# A nanobody against a bacterial helix-turn-helix protein

The surface covered by this nanobody belongs to a bacterial HTH cro/C1-type domain-containing protein. It includes a helix bearing serines, a tyrosine and a leucine, along with the charged loops on either side. All structures and changes in binding described here were computed, and none was measured.

Target sequence: MNYGKAIKILRSAKNLEQQELAKKIGLDSSYISLIENGKRKPSPKTIEKISESLSIPKHLLLLLASDEKDLKNVPKNESATIGKQLLEILISSQNVGA

Starting nanobody: QVQLQESGGGLVQAGGSLRLSCAVSGSTFRIILMGWYRQAPGKQREFVASISDDGYTQYRDSVKGRFTISRDNAKNTVYLQMNSLKPEDTAVYYCNALEQDESDRDKLYKYWGQGTQVTVSS

Here is the predicted structure of the unmutated complex.
Amino acid sequence: MNYGKAIKILRSAKNLEQQELAKKIGLDSSYISLIENGKRKPSPKTIEKISESLSIPKHLLLLLASDEKDLKNVPKNESATIGKQLLEILISSQNVGA
Amino acid sequence: QVQLQESGGGLVQAGGSLRLSCAVSGSTFRIILMGWYRQAPGKQREFVASISDDGYTQYRDSVKGRFTISRDNAKNTVYLQMNSLKPEDTAVYYCNALEQDESDRDKLYKYWGQGTQVTVSS
Repeated sequence: MNYGKAIKILRSAKNLEQQELAKKIGLDSSYISLIENGKRKPSPKTIEKISESLSIPKHLLLLLASDEKDLKNVPKNESATIGKQLLEILISSQNVGA
Repeated sequence: QVQLQESGGGLVQAGGSLRLSCAVSGSTFRIILMGWYRQAPGKQREFVASISDDGYTQYRDSVKGRFTISRDNAKNTVYLQMNSLKPEDTAVYYCNALEQDESDRDKLYKYWGQGTQVTVSS
């Protein structure tokens, strides 16, 4: 799981700075920076707060954080892999309008 | 009780160098991040540099290449090597530390030192 990449993509799509996200979820902005750079793993509670703060379903955050290893438990006709690719495209197309 | 003690500030000519030190004592849990902020008169405190417990560094763009942050985990001490100093670097420099609770990764405690004056004359 690459939580830092997912959080950075979603925060950027909402046009928020790290300090703004930190304020919204009640965490130190330096800690958000560590999470986004892959130096700290967010707790399930922190993932929930980020999902709520960004108004994005937790499952979409987790899907975006997924890598190929995490997806091996999904059926081989692999709508999850396609869904992750489509989500990344949609977030990229919306990062200026949020 | 966690205490941060800065040292190494002073007066230096432009182009000169200083090395700041900050020692942390009394911590109960892991210090996951240490860093330096600065505040010039009439301005807001601004980020300068940080270093994590595994050596990941971050710098303010205006100091990148001139300042180097380092950490001695055995001594719980952070250092800021400041080279090629400019009058714009004149400020009170504050050490900070981020302590993470052992049982709850979301419980973070932030501590500040009292500050050390750095004055760069032209």

Numbering runs sequentially along each chain and follows no antibody scheme. Every replacement was made in the binder, on the best design so far.

## CDR3 and its neighbors

The first candidate combined L98I, K107E and K110L. Binder L98 and K110 had both packed against target D28, K110 also forming a salt bridge, while K107 had no steady contact. Scoring placed its predicted binding far above the start, and all three replacements were carried forward.

The pose shifted. I98 now lay against target Y31, L110 against target L27 and D28, and E107 formed a salt bridge with target K45. Binder Y37 gained a hydrogen bond to target D28, while binder I32 left target Y31 and binder Y56 left target N37. Better charge pairing and hydrophobic packing may both have helped, though this candidate could not separate them.

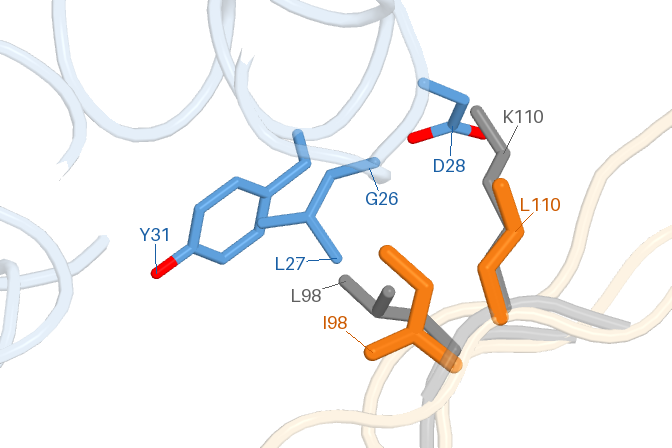
K110L and L98I near target L27, D28 and Y31, with the old binder laid onto the new pose, old side chains gray, new ones orange and target residues blue. Here and below, any dashes link polar atoms that lie close in one sampled model; the text goes by what most predictions agree on, which may be fewer bonds.

Next came I32W, R105H and D106Y. Binder I32 rested on target R40 and D106 on target K45, while R105 had no stable partner. Predicted binding worsened sharply, and the candidate was dropped. No reliable pose emerged. The added aromatic bulk may have crowded the interface, but no single replacement could be blamed.

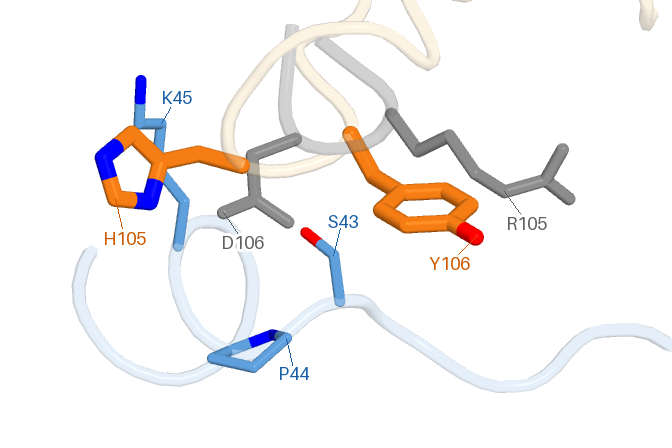
D106Y and R105H overlaid on the earlier pose, near target S43, P44 and K45.

## CDR2 and the central helix

D53N altered the CDR2 aspartate that formed a salt bridge with target R40. The prediction, in brief, was much worse, with no dependable pose. Asparagine keeps roughly the shape of aspartate but lacks its charge, so the charge was probably what mattered opposite this arginine.

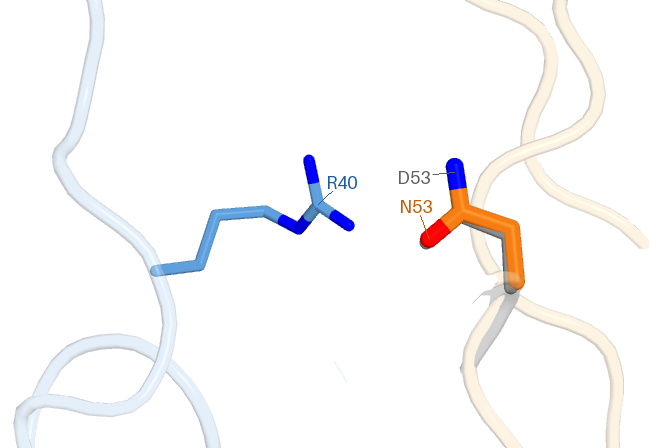
D53N overlaid on the earlier pose, beside target R40.

S50R replaced a CDR2 serine that only grazed target S30. The calculation ranked it far below the best design so far and could not place the binder with confidence. A long, charged arginine probably found no room so close to the helix.

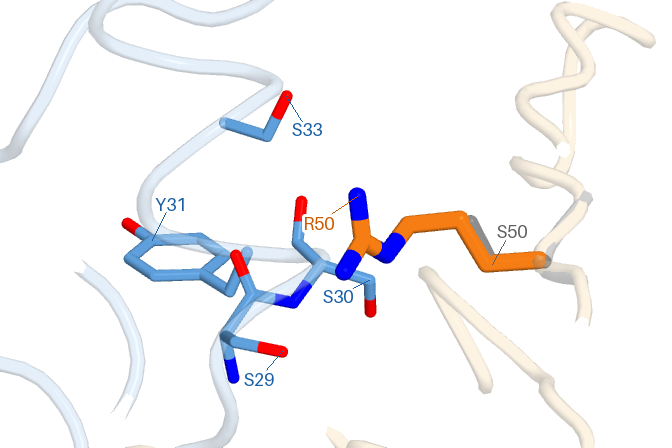
S50R overlaid on the earlier pose, facing target S29, S30, Y31 and S33.

## Around target D28 and Y31

I98V shortened the CDR3 side chain lying against target Y31. Modelled binding fell steeply, and the pose became uncertain. Valine is only one carbon smaller than isoleucine, which suggests that the packing needed that extra reach.

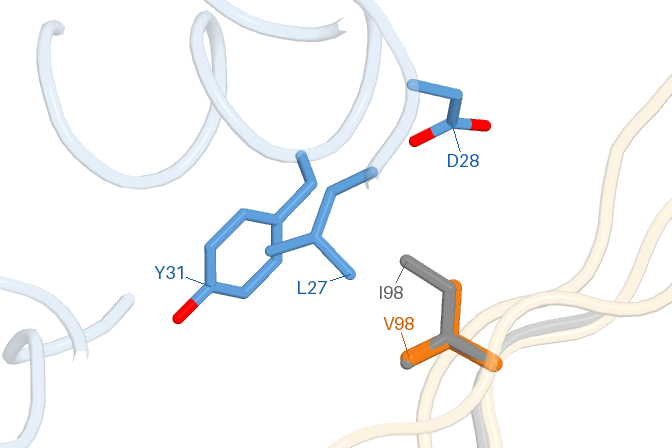
I98V overlaid on the earlier pose, near target L27, D28 and Y31.

N96L changed an asparagine that hydrogen-bonded to target D28. The computed verdict was far worse, without a trustworthy pose. Leucine cannot donate that bond, and it likely left the target's carboxylate against a nonpolar surface.

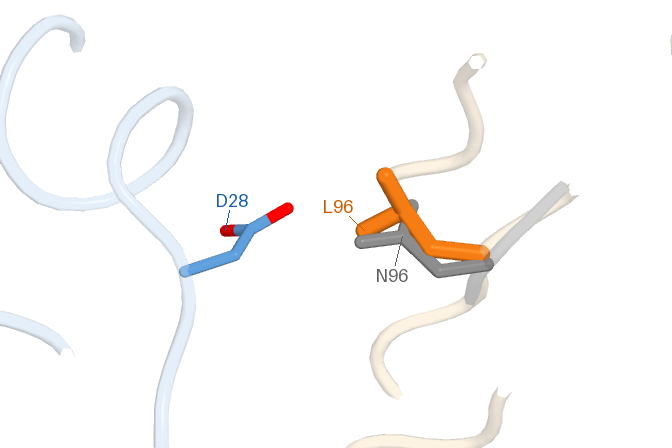
N96L overlaid on the earlier pose, beside target D28.

Another candidate joined T28I, I98L and Q100E. Of the three binder residues, only I98 had a steady contact, with target Y31. The prediction put it about level with the best design so far, which was retained.

L98 still packed on target Y31, and neither I28 nor E100 found a lasting partner. Binder Y37 gained a hydrogen bond to target S30, and binder D106 came to rest on target S43. Leucine, the same size as isoleucine, seemed acceptable at 98, at least in this combination.

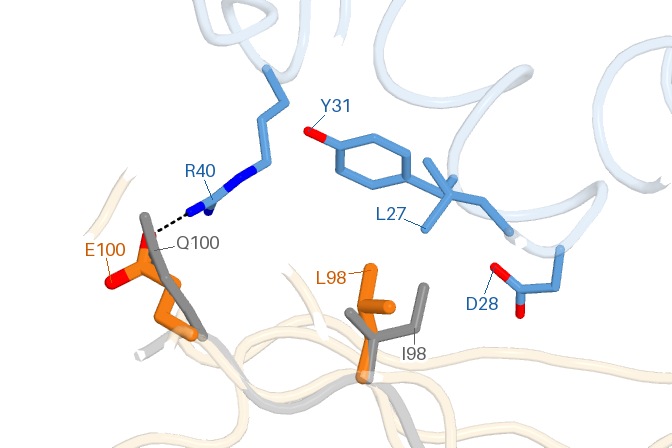
I98L and Q100E with target L27, D28, Y31 and R40.

## The basic side of the site

E107K restored the original lysine in place of the glutamate paired with target K45. Binding was predicted to weaken greatly, and no convincing pose remained. The reversal presumably turned attraction into repulsion. Made alone, it also indicated that E107 was an important part of the first candidate's gain.

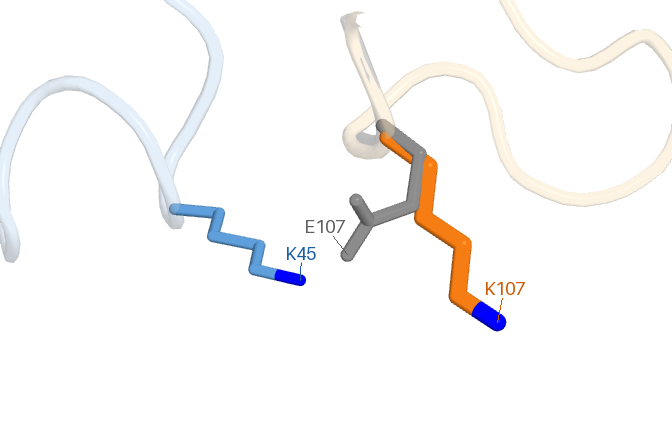
E107K beside target K45.

I32L exchanged the CDR1 isoleucine on target R40 for its isomer. In short, the computed result was much worse, with the binder's placement unresolved. Size and hydrophobicity were essentially unchanged, so isoleucine's branching next to the backbone may have mattered for the fit or for the loop's shape.

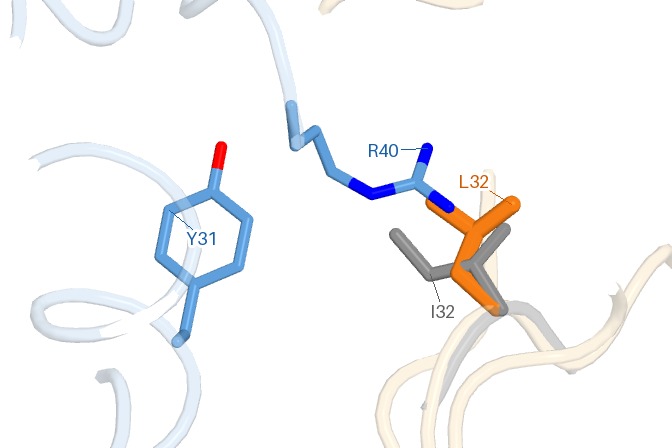
I32L overlaid on the earlier pose, near target Y31 and R40.

D54E lengthened a CDR2 residue with no consistent target contact. Its predicted binding ranked above the best design so far, and it was kept. E54 made no steady contact either. Elsewhere, binder E107 added a salt bridge to target K49, and binder D106 stopped packing on target K45. The extra bridge may have helped, but the contacts did not explain how D54E brought it about.

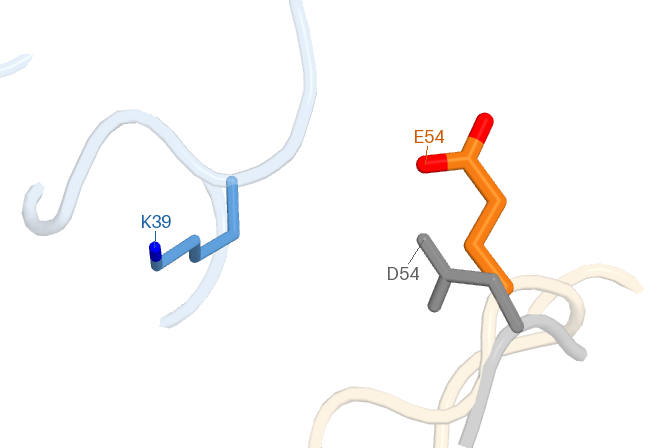
D54E with target K39.

R105Q replaced a CDR3 arginine that just brushed target K45. Modelled binding improved, and this replacement was also carried forward. Q105 touched target S43 and K45 only lightly. The likely benefit was the removal of a positive charge near the target's lysines.

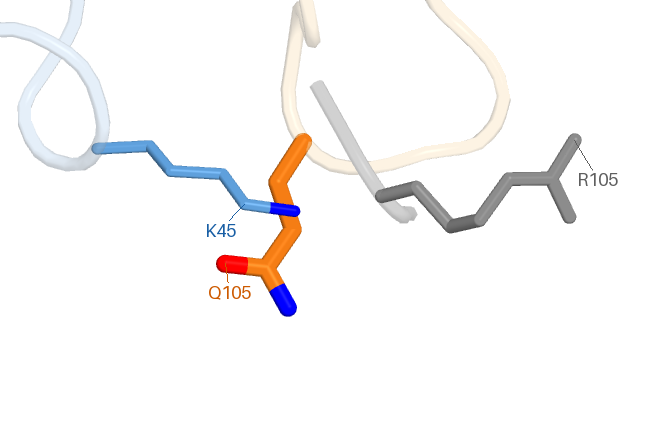
R105Q near target K45, with the old binder laid onto the new pose.

## CDR1 and CDR3 along the target helices

L33I changed the CDR1 leucine seated against target S30, Y31 and L34. In a word, the prediction was worse. I33 kept target Y31 and L34 but lost S30. Binder Y37 lost its hydrogen bond to the target S30 backbone, and binder Q58 its packing on target S33 and L34, although binder I98 gained target L27. The different branching probably disturbed how the binder sat along the helix.

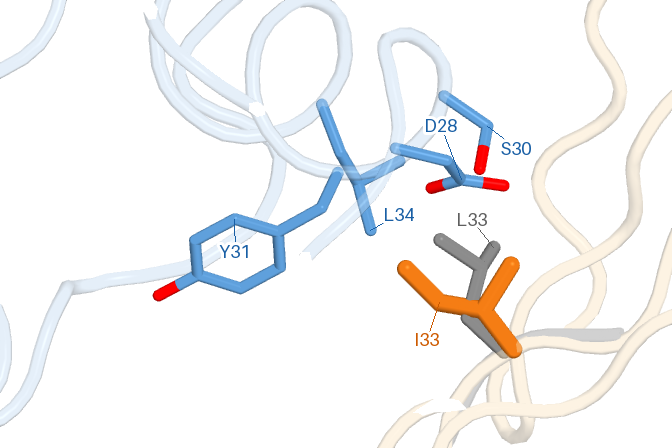
L33I with target D28, S30, Y31 and L34.

L33W, I98L and D106T were then tried together. Binder L33 sat on target S30, Y31 and L34, I98 lay on target Y31, and D106 skimmed target S43. The calculation placed this candidate far below the best design so far and gave no firm pose. Since L98 had been tolerated before, the bulky tryptophan was a natural suspect, though its effect was not isolated.

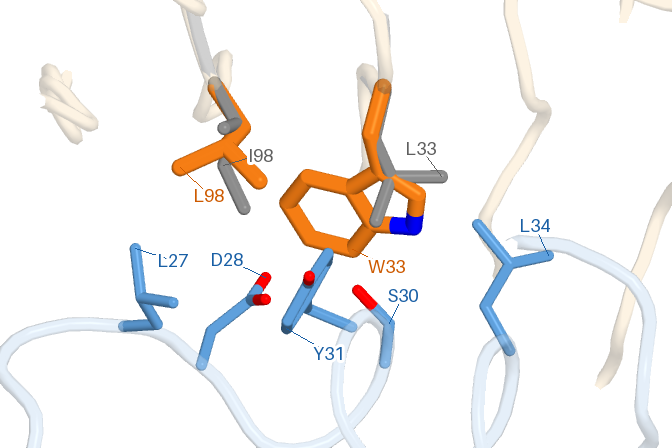
L33W and I98L overlaid on the earlier pose, near target L27, D28, S30, Y31 and L34.

L33F, on its own, put an aromatic ring at the same contact with target S30, Y31 and L34. Predicted binding dropped heavily, and no credible pose was found. Taken with the isoleucine and tryptophan results, this suggested a space suited to leucine's particular size and shape.

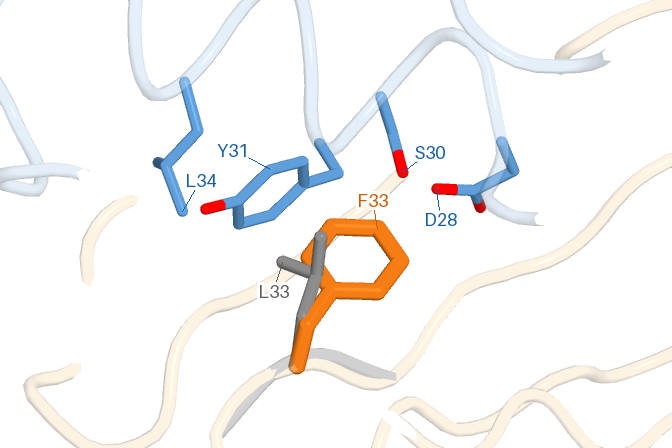
L33F overlaid on the earlier pose, near target D28, S30, Y31 and L34.

A further candidate carried I98L, D106Y and E107D. Binder I98 packed on target Y31, D106 was in slight contact with target S43, and E107 bridged target K45 and K49. The computed outcome, put simply, was far worse.

All three positions kept those contacts, including both salt bridges, but binder S52 lost its packing on target L34 and binder Q58 on target S33. The shorter aspartate or the larger tyrosine might have pulled the binder out of position. The contacts did little to explain so large a loss.

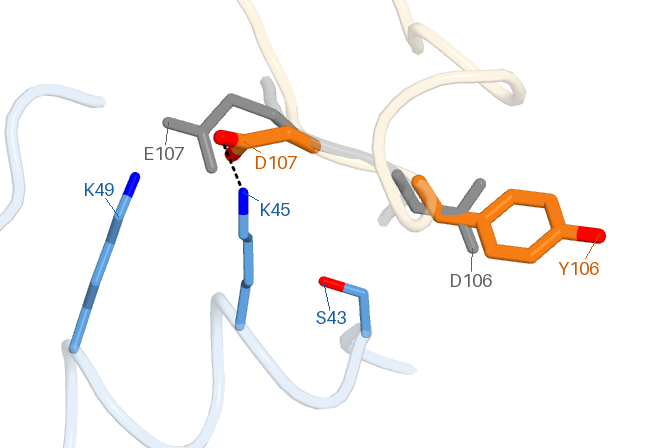
E107D and D106Y with target S43, K45 and K49.

I98G removed the side chain resting on target Y31. Its modelled binding ranked far beneath the best design so far, with no secure pose. Like valine, glycine probably left the tyrosine poorly covered, and it may also have loosened the base of CDR3.

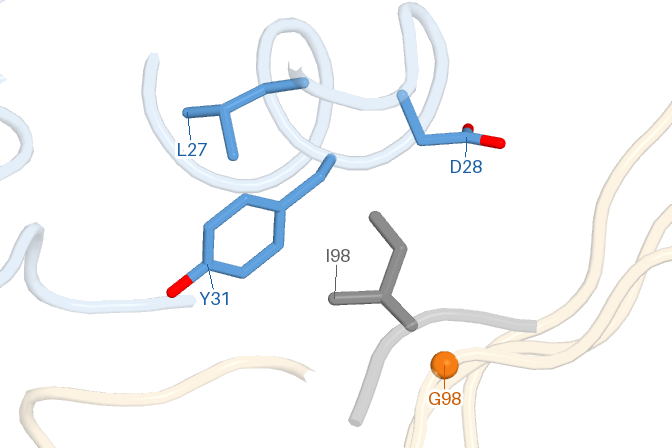
I98G with target L27, D28 and Y31.

I32L was tried again, now alongside E54 and Q105, with binder I32 still packed on target R40. Expected binding worsened greatly, and again no pose could be trusted. The apparent need for isoleucine's shape therefore held in both backgrounds.

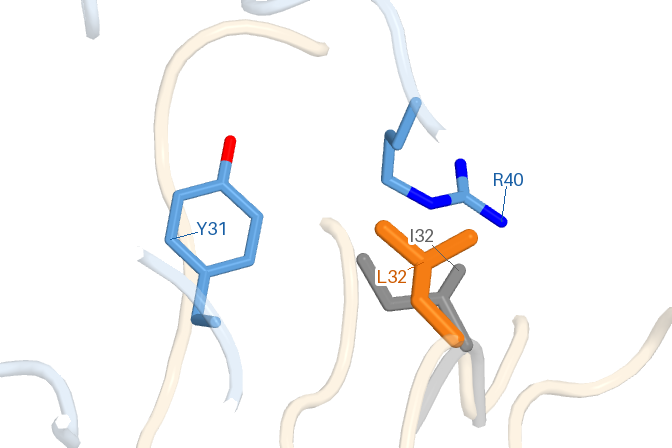
I32L overlaid on the earlier pose, beside target Y31 and R40.

## What the predictions favor

The best design overall carried D54E, L98I, R105Q, K107E and K110L. It was predicted to bind far better than the start, with a confidently modelled interface.

Final nanobody: QVQLQESGGGLVQAGGSLRLSCAVSGSTFRIILMGWYRQAPGKQREFVASISDEGYTQYRDSVKGRFTISRDNAKNTVYLQMNSLKPEDTAVYYCNAIEQDESDQDELYLYWGQGTQVTVSS

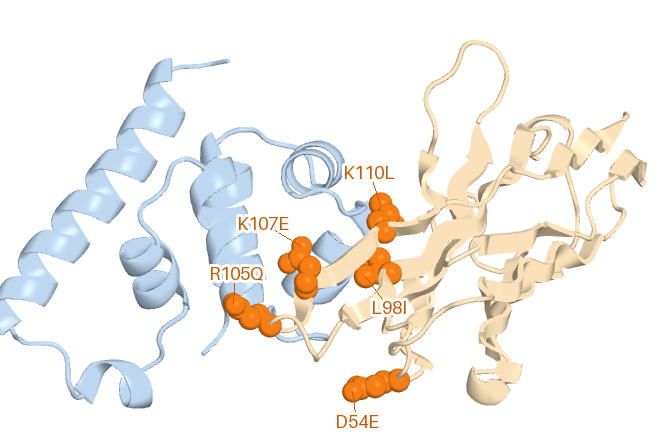
The whole final complex, with the target pale blue, the binder pale orange and side chains that differ from the start as orange spheres.

The predictions favor closely fitted aliphatic side chains over target L27, Y31 and L34. That means leucine at binder 33 and isoleucine, or perhaps leucine, at 98. Binder L108 and L110 extended this packing, though neither was tested alone. Against target R40, binder 32 did best as isoleucine.

Around this core, the predictions favor acids at binder 53, facing target R40, and at 107, preferably glutamate, facing target K45 and K49. Target D28 calls for hydrogen-bond donors, supplied by binder N96 and Y37. At the edge, glutamine was preferred to arginine at binder 105, and glutamate to aspartate at 54.

The changes to avoid, on these predictions, are positive charge near the target's lysines, loss of the acid at binder 53 or the donor at 96, arginine at 50, aromatic rings at 33, and anything smaller than leucine at 98. Even swaps between leucine and isoleucine were costly at binder 32 and 33.